The binder covers a patch of helices and neighbouring loops on an anti-sigma factor antagonist from Pseudonocardiaceae, a surface that mixes hydrophobic side chains with serines and charged residues.

Target sequence: MSGSDASASGVSVEERGQVVVLRVVGEVDMSNSDGLRDRGVSLLEGAPTALVVDLSGVTFFASSGIAALAHLRERSAVAGCPPVHVVAGRAVRRSLEVTAMSTLLPLHDSVDDAVRAVAEPGS

The starting design is a 66-residue minibinder that lays two helices against this patch.

Starting sequence: MSLEELKRLEKRLEDEIKWVLEQIREARRDPGISEELRRRRLDIYYRMLKELRKELAELRREIAAQ

Predicted complex (target, then binder):
């Protein structure tokens, strides 16, 4: 089930079973990264099995976007909080790797891969 | 890429560097976070800064070649 869309920001929410997918399209910078962070925190508070942040549709991902993900990771590291997984295309993946965020958050090539990983976390 | 486009990207990178420098300053002086959290945030920000400066230097060489 898709959630309500953000207007011009290109943010939407979809449920894949008990996994919540936060889909972001377009550019993420100082003007909207706090909103992205706050939306992710709110979704984590709903206690999904996991939160998947889908950045595959992102064309520009500024340093403030990386900071937003770092905050989400800090929140998910609290005991009892759901894990956060990230779907990243080439543009975003390189930024996450050079800042070492890839060692803190599982990165996937697709939402399907992320959902599968949540279901099979290395039994 | 046109010179005008290159200069717009240069401004964008300069603005990102300024933003990161401010985050570093804020993290260093924030009394409300643990030393462990401060260290983790600063590591992320310094890595960002290093990459942004590298990109800016490469872009400025391209501009100068115009």
């Amino acid at each position: 089930m898709s959630g309500s869309d953000a207007s011009a920001s290109g943010v939407s929410v979809e449920e894949r079973g008990q996994v919540v997918v936060l889909r972001v399209v377009g550019e993420v910078d100082m003007s909207n990264s706090d909103g992205l962070r706050d939306r992710g925190v709110s979704l984590l508070e709903g206690a999904p099995t996991a939160l998947v942040v889908d950045l595959s549709g992102v064309t520009f991902f500024a340093s403030s976007g990386i900071a937003a993900l770092a905050h989400l990771r800090e929140r998910s590291a609290v005991a009892g909080c759901p894990p956060v997984h990230v779907v990243a295309g080439r543009a975003v993946r390189r930024s996450l790797e050079v800042t070492a965020m890839s060692t803190l958050l599982p990165l996937h090539d697709s939402v399907d891969d992320a959902v599968r990983a949540v279901a099979e976390p290395g039994s | 890429m046109s010179l005008e486009e290159l200069k717009r990207l240069e401004k964008r990178l300069e603005d990102e560097i300024k933003w990161v420098l401010e985050q570093i300053r804020e993290a260093r002086r924030d009394p409300g976070i643990s030393e462990e959290l401060r260290r983790r945030r600063l590591d992320i920000y310094y890595r960002m800064l290093k990459e942004l400066r590298k990109e800016l230097a490469e872009l400025r060489r391209e501009i100068a070649a115009q």

Every structure and binding outcome described here is computed rather than measured. Each mutant is made from, and compared with, the best design so far, called the reference. Target residues are labelled as such; all others belong to the binder.

Glu16, in the first helix, touches target Ala62 and hydrogen-bonds to target Ser63, while Glu51, in the second, rests on target Val98. Does changing Glu16 to Asn and Glu51 to Ala disrupt the modelled association?

Prediction: Yes, association is disrupted. Asn16 keeps both contacts and adds a hydrogen bond to the backbone of target Ser63, but Ala51 hardly reaches target Val98. That lost packing may matter in this setting, though neither substitution is isolated.

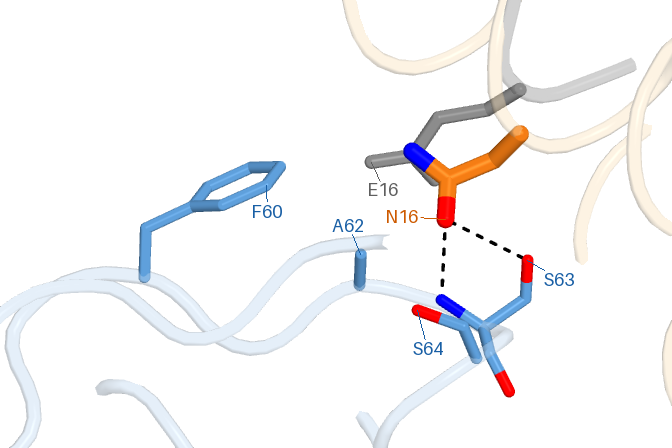
Glu16 to Asn beside target Phe60, Ala62, Ser63 and Ser64, with the old side chain gray, the new one orange and target residues blue. The close-ups each come from a single predicted structure, whose polar contacts are dashed; the discussion ignores those that don't recur across predictions.

In the second helix, Leu37 lies against target Glu74 and Leu52 grazes target Ser63. With Leu37 to Val and Leu52 to Asn, would you expect a stronger or weaker binder?

Prediction: Stronger, and this mutant becomes the reference. Val37 still meets target Glu74, and Asn52 hydrogen-bonds to target Ser63 as Glu16 gives up that bond. An amide plausibly suits the serine hydroxyl better than leucine does.

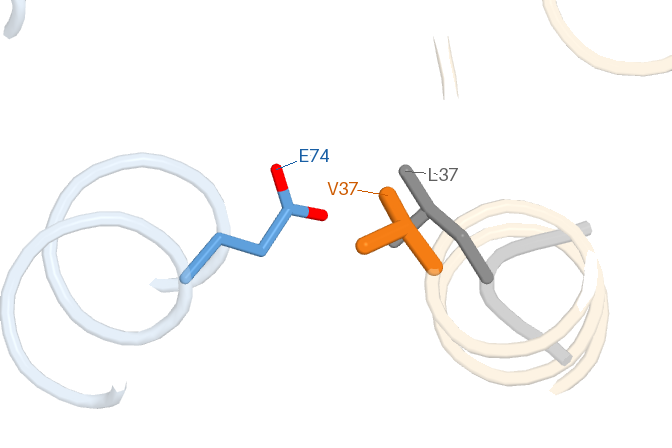
Leu37 to Val beside target Glu74.

Val20 skims target Ser63, Ile44 sits against target Met101, and Glu51 touches target Val98. Does the mutant with Val20 to Trp, Ile44 to Val and Glu51 to Lys lose predicted affinity?

Prediction: Yes, much affinity is lost, and no reliable binding arrangement emerges. Crowding by tryptophan, reduced hydrophobic contact from valine or the charge reversal could each contribute.

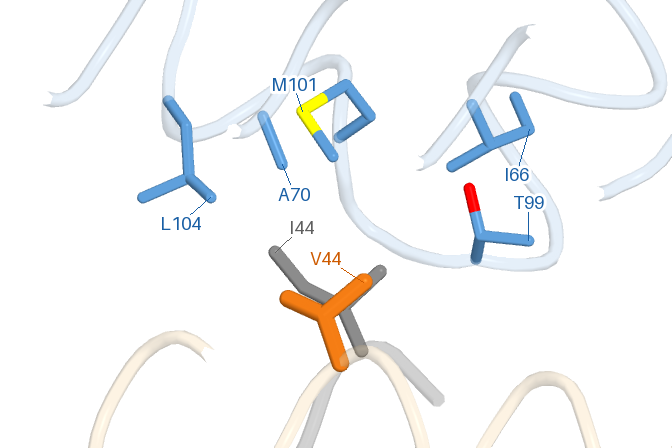
Ile44 to Val among target Ile66, Ala70, Thr99, Met101 and Leu104.

In the second helix, Arg41 forms a salt bridge with target Glu74, and Met48 nestles against target Ser63, Ile66 and Ala67. Do Arg41 to Ser and Met48 to Gln disrupt the computed association?

Prediction: Yes, severely. Ser41 has no lasting contact, although Arg40 now pairs with target Glu74. Gln48 touches target Ser63, Ile66 and Thr99 and hydrogen-bonds to that serine's backbone. Losing Arg41's reach, or placing a polar amide against isoleucine, may outweigh these gains.

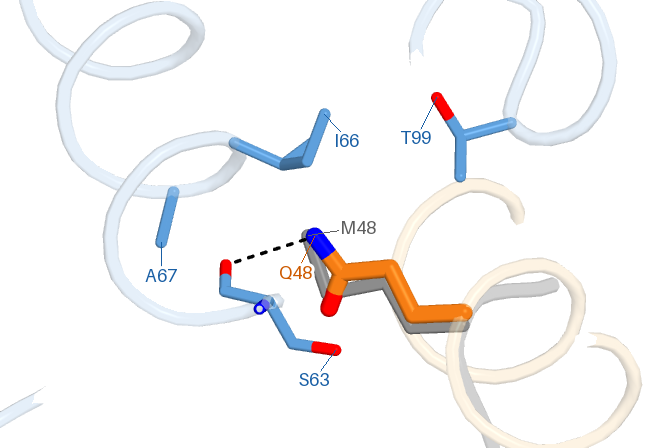
Met48 to Gln among target Ser63, Ile66, Ala67 and Thr99.

Arg12, in the first helix, forms salt bridges with target Glu27 and Asp29 and leans on target Phe60. Arg41 pairs with target Glu74, and Tyr45 brushes target Ala67. Would you expect Arg12 to Met, Arg41 to Ala and Tyr45 to Leu to give a stronger or weaker binder?

Prediction: Much weaker, with no dependable placement on the target. Removing two positive charges that face acidic residues is a likely cause.

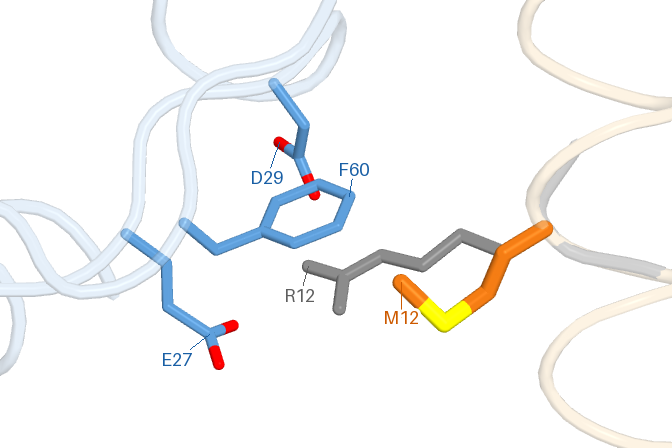
Arg12 to Met, overlaid on the reference pose, near target Glu27, Asp29 and Phe60.

Trp19, in the first helix, covers target Met30, Ser64 and Ala67, while Arg12 and Arg41 hold their salt bridges. Does the mutant with Arg12 to Gln, Trp19 to Tyr and Arg41 to Lys lose modelled affinity?

Prediction: Yes, a great deal. Gln12 hydrogen-bonds to target Asp29 and stays on target Phe60, but Lys41 makes no stable contact. Tyr19 bonds to target Asp34 and leaves target Ala67 to Tyr45, while Arg40 pairs with target Glu74. The new polar contacts seem poor replacements for the original salt bridges.

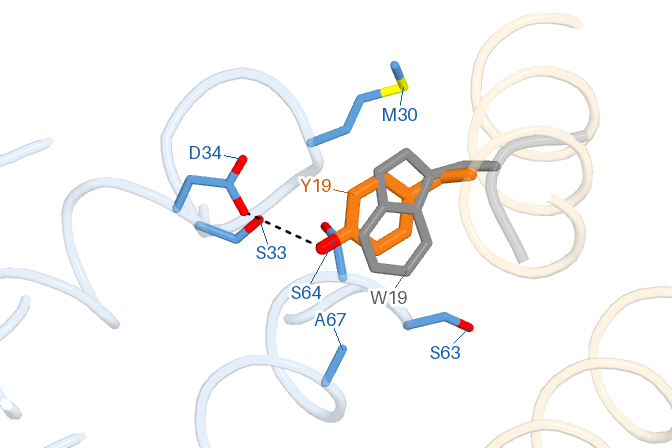
Trp19 to Tyr near target Met30, Asp34, Ser64 and Ala67.

Arg40 touches target Leu104 and lies near the like charge of target Arg73. Arg41 pairs with target Glu74, and Glu51 meets target Val98. Do Arg40 to Lys, Arg41 to Gln and Glu51 to Asp disrupt the predicted association?

Prediction: Yes, greatly. Asp51 stays on target Val98, but Lys40 and Gln41 disengage, Val37 leaves target Glu74, and Ile44 leaves target Met101. The arginines may help seat this whole stretch of helix.

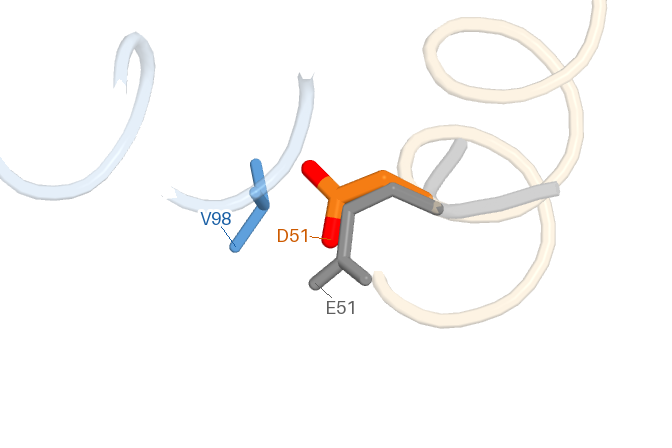
Glu51 to Asp beside target Val98.

Trp19 rests on target Met30, Ser64 and Ala67, Ala27 has no regular partner, and Asn52 bonds to target Ser63. After Trp19 to Phe, Ala27 to Ile and Asn52 to Leu, is predicted binding stronger or weaker?

Prediction: Much weaker, and the complex cannot be modelled with confidence. Leucine cannot make Asn52's hydrogen bond, a plausible cost, although the other substitutions may contribute.

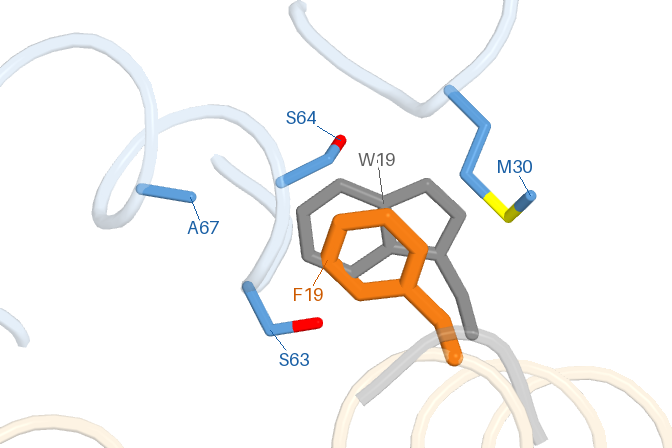
Trp19 to Phe among target Met30, Ser63, Ser64 and Ala67.

Met1 sits outside the interface, Asp15 touches target Met30, and Glu51 touches target Val98. Does the mutant with Met1 to Pro, Asp15 to Asn and Glu51 to Asp lose computed affinity?

Prediction: No, affinity is roughly preserved, and the reference stays. Pro1 remains free, Asn15 only grazes target Met30, and Asp51 keeps its contact while adding a salt bridge to target Arg94. The gain and loss may cancel.

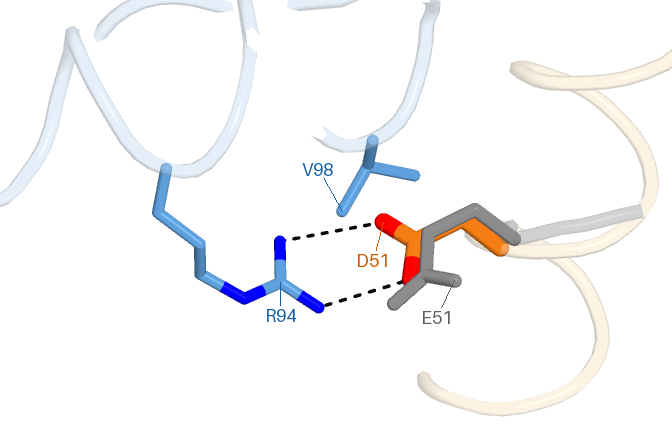
Glu51 to Asp beside target Arg94 and Val98.

Leu9 makes no lasting contact, Arg47 lies along target Thr99 and Ala100, and Met48 meets target Ser63, Ile66 and Ala67. Do Leu9 to Met, Arg47 to Phe and Met48 to Leu disrupt the modelled association?

Prediction: Yes, association is disrupted. Met9 stays clear, Phe47 shifts to target Val98 and Thr99, and Leu48 trades target Ala67 for target Thr99. Glu16 regains its bond to target Ser63, but Val37, Ile44 and Glu51 lose contacts, suggesting that the new shapes unsettle the second helix.

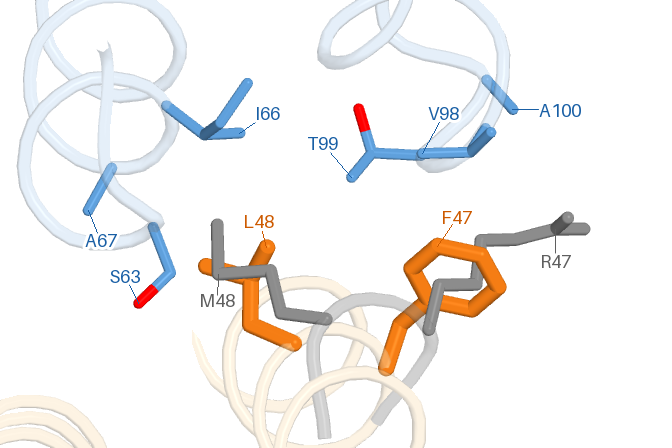
Met48 to Leu and Arg47 to Phe near target Ser63, Ile66, Val98, Thr99 and Ala100.

Val20 just reaches target Ser63, and Val37 touches target Glu74. With Val20 to Ser and Val37 to Leu, would you expect a stronger or weaker binder?

Prediction: Weaker. Ser20 and Glu16 both hydrogen-bond to target Ser63, Leu37 keeps the contact with target Glu74, and Lys54 approaches target Arg94. Repulsion between those positive charges, or the cost of stripping water from polar groups, might offset the added bonds.

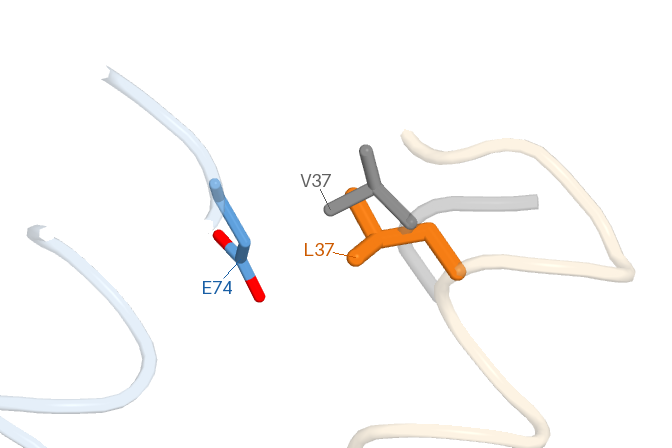
Val37 to Leu beside target Glu74.

Glu4 has no target partner, Glu16 touches target Ala62 and bonds to the backbone of target Met30 and Ser64, and Met48 contacts target Ser63, Ile66 and Ala67. Does the mutant with Glu4 to Ala, Glu16 to Gln and Met48 to Ala lose predicted affinity?

Prediction: No, affinity is about the same, and the reference is retained. Gln16 keeps only target Ala62, Ala48 skims target Ser63 and Thr99, and Lys54 nears target Arg94. Tyr45 settles onto target Ala67, but the contacts do not readily explain why the losses are tolerated.

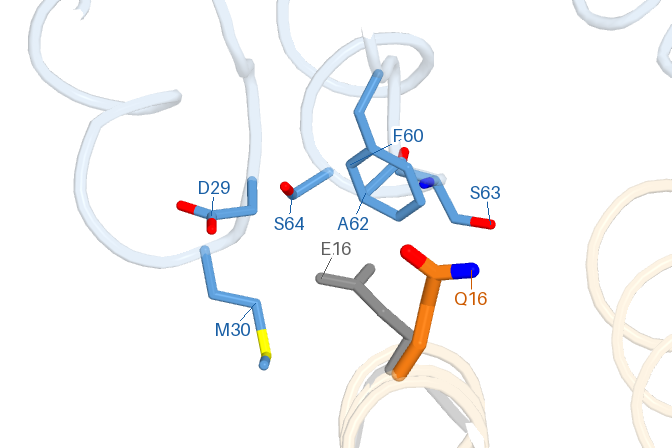
Glu16 to Gln near target Met30, Ala62, Ser63 and Ser64.

Arg12 engages target Glu27, Asp29 and Phe60, while Tyr45 lightly touches target Ala67. Do Arg12 to Tyr and Tyr45 to Lys disrupt the computed association?

Prediction: Yes, severely, leaving no trustworthy model of the complex. Tyrosine cannot form arginine's salt bridges, which probably matters, though Lys45 may share responsibility.

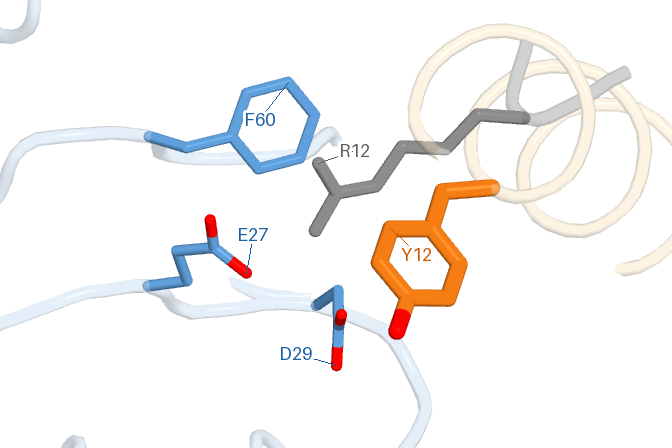
Arg12 to Tyr near target Glu27, Asp29 and Phe60.

In the first helix, Arg8 makes no stable contact, Glu16 meets target Ala62 and the backbone of target Met30 and Ser64, and Trp19 covers target Met30, Ser64 and Ala67. Would Arg8 to Lys, Glu16 to Asn and Trp19 to Phe make predicted binding stronger or weaker?

Prediction: Stronger, and all three substitutions enter the reference. Lys8 stays free, Asn16 fits against target Ala62 and Ser63 and bonds to the latter's backbone, and Phe19 adds target Ser63 to the ring's contacts. Smaller side chains may fit more closely here. Both Asn16 and Phe19 also occur in earlier mutants that fare worse, so accompanying residues appear to matter.

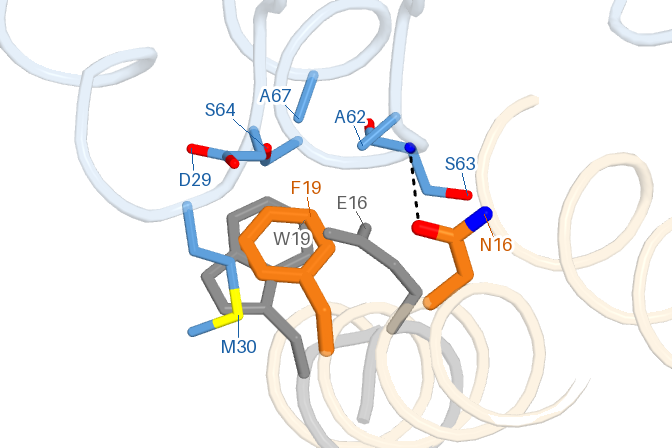
Trp19 to Phe and Glu16 to Asn near target Met30, Ala62, Ser63, Ser64 and Ala67.

Leu9 lies outside the interface, Tyr45 grazes target Ala67, and Glu51 now pairs with target Arg94 while touching target Val98. Does the mutant with Leu9 to Met, Tyr45 to Leu and Glu51 to Ala lose modelled affinity?

Prediction: No, it gains affinity and becomes the reference. Met9 and Leu45 have no persistent contacts, Ala51 loses the salt bridge and scarcely reaches target Val98, and Val37 leaves target Glu74. The contacts do not explain the gain, and Ala51 is also part of the first mutant, which fares worse than its reference.

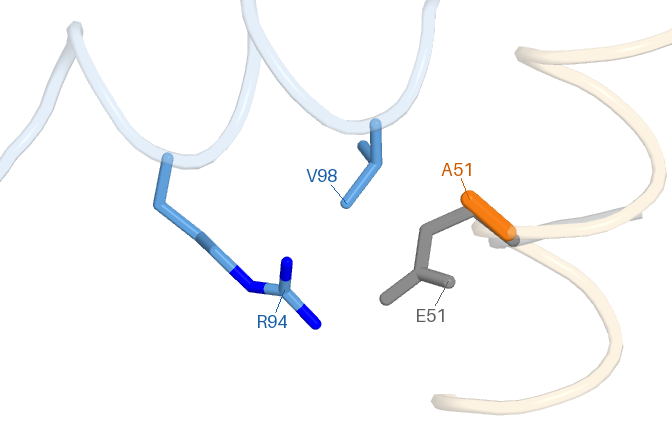
Glu51 to Ala beside target Arg94 and Val98.

Arg29 and Leu45 lack regular target partners, while Met48 now rests on target Ser63, Ile66 and Thr99. Do Arg29 to Glu, Leu45 to Tyr and Met48 to Ala disrupt the predicted association?

Prediction: Yes, greatly, and the binder's position becomes uncertain. Alanine may leave a gap at position 48. Since an earlier design tolerates it, any need for methionine seems to depend on the surrounding sequence.

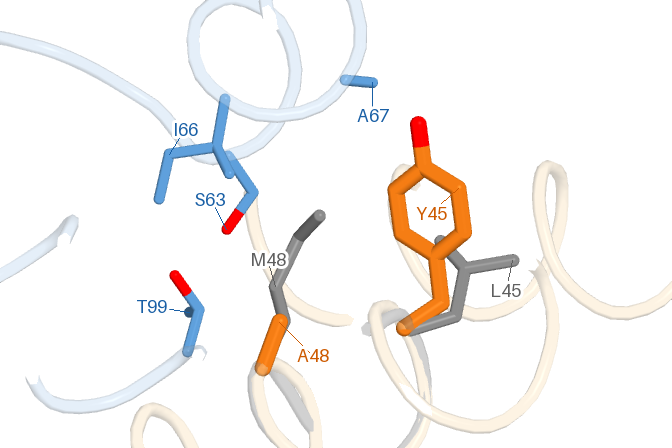
Met48 to Ala and Leu45 to Tyr, overlaid on the reference pose, near target Ser63, Ile66, Ala67 and Thr99.

Met48 touches target Ser63, Ile66 and Thr99, whereas the binder's terminal Gln66 makes no lasting contact. With Met48 to Ala and Gln66 to Ala, would you expect a stronger or weaker binder?

Prediction: Much weaker, with no convincing bound arrangement. Because Gln66 lies outside the interface, this points more directly to Met48's packing as important in this reference.

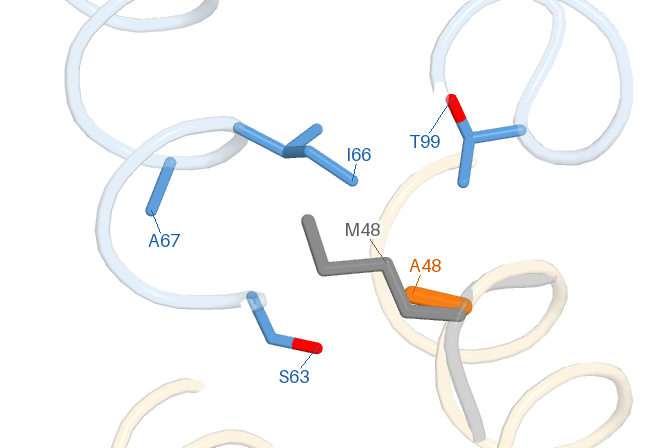
Met48 to Ala, overlaid on the reference pose, near target Ser63, Ile66, Ala67 and Thr99.

Arg12 engages target Glu27 and Phe60, Phe19 covers target Met30, Ser63, Ser64 and Ala67, and Arg40 touches target Leu104. Does the mutant with Arg12 to Val, Phe19 to Tyr and Arg40 to Pro lose computed affinity?

Prediction: Yes, the loss is large, and no reliable complex is found. Valine removes a salt bridge, tyrosine adds a hydroxyl to a packed ring, and proline tends to break helices, so any could be responsible.

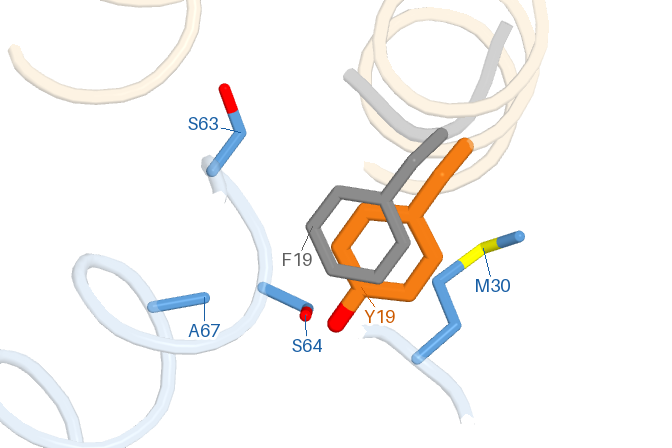
Phe19 to Tyr among target Met30, Ser63, Ser64 and Ala67.

Arg12 pairs with target Glu27 beside target Phe60, and Arg40 rests on target Leu104 near the positive target Arg73. Do Arg12 to Val and Arg40 to Asp disrupt the modelled association?

Prediction: Yes, severely, and the binder cannot be placed with confidence. Aspartate might attract target Arg73, but any such benefit apparently fails to repay the loss of the arginines' contacts.

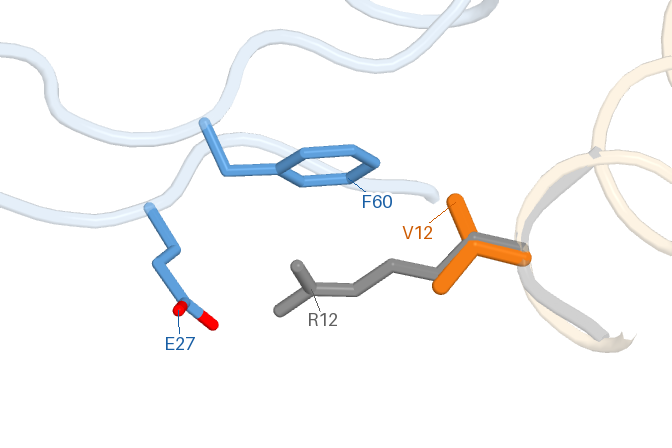
Arg12 to Val, overlaid on the reference pose, near target Glu27 and Phe60.

The best design overall carries Arg8 to Lys, Leu9 to Met, Glu16 to Asn, Trp19 to Phe, Leu37 to Val, Tyr45 to Leu, Glu51 to Ala and Leu52 to Asn. It is predicted to bind far better than the starting design, with a confidently modelled interface.

Final sequence: MSLEELKKMEKRLEDNIKFVLEQIREARRDPGISEEVRRRRLDILYRMLKANRKELAELRREIAAQ

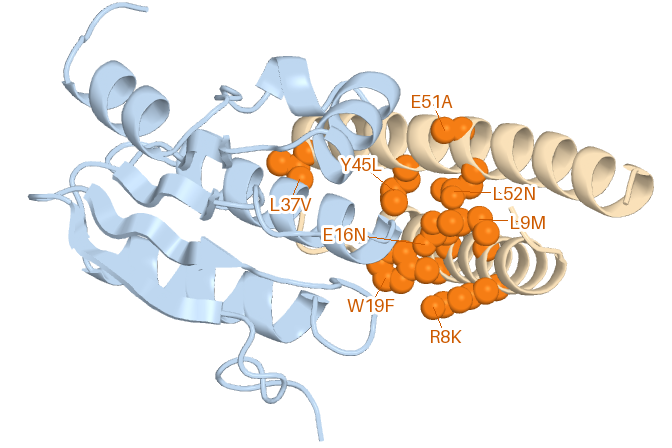
The final complex, with the target pale blue, the binder pale orange and side chains that differ from the start shown as orange spheres.

Against this target, the predictions favor arginines at positions 12 and 41, pairing with target Glu27 and Glu74. Every mutant replacing either fares far worse, although always alongside other substitutions. Around target Ser63, they favor short amides at positions 16 and 52 for hydrogen bonding, with phenylalanine at 19 spanning target Met30, Ser64 and Ala67.

Along the second helix, the favored design uses hydrophobic Ile44 against target Met101 and Leu104, flexible Met48 against target Ile66 and Thr99, and the long side chains of Arg40 and Arg47 against target Leu104 and Thr99, respectively. The predictions argue against removing the interface arginines, trimming Met48 in the final design or placing proline within a contacting helix. They also give little reason to add polar contacts for their own sake, since several mutants gain hydrogen bonds or salt bridges without improving.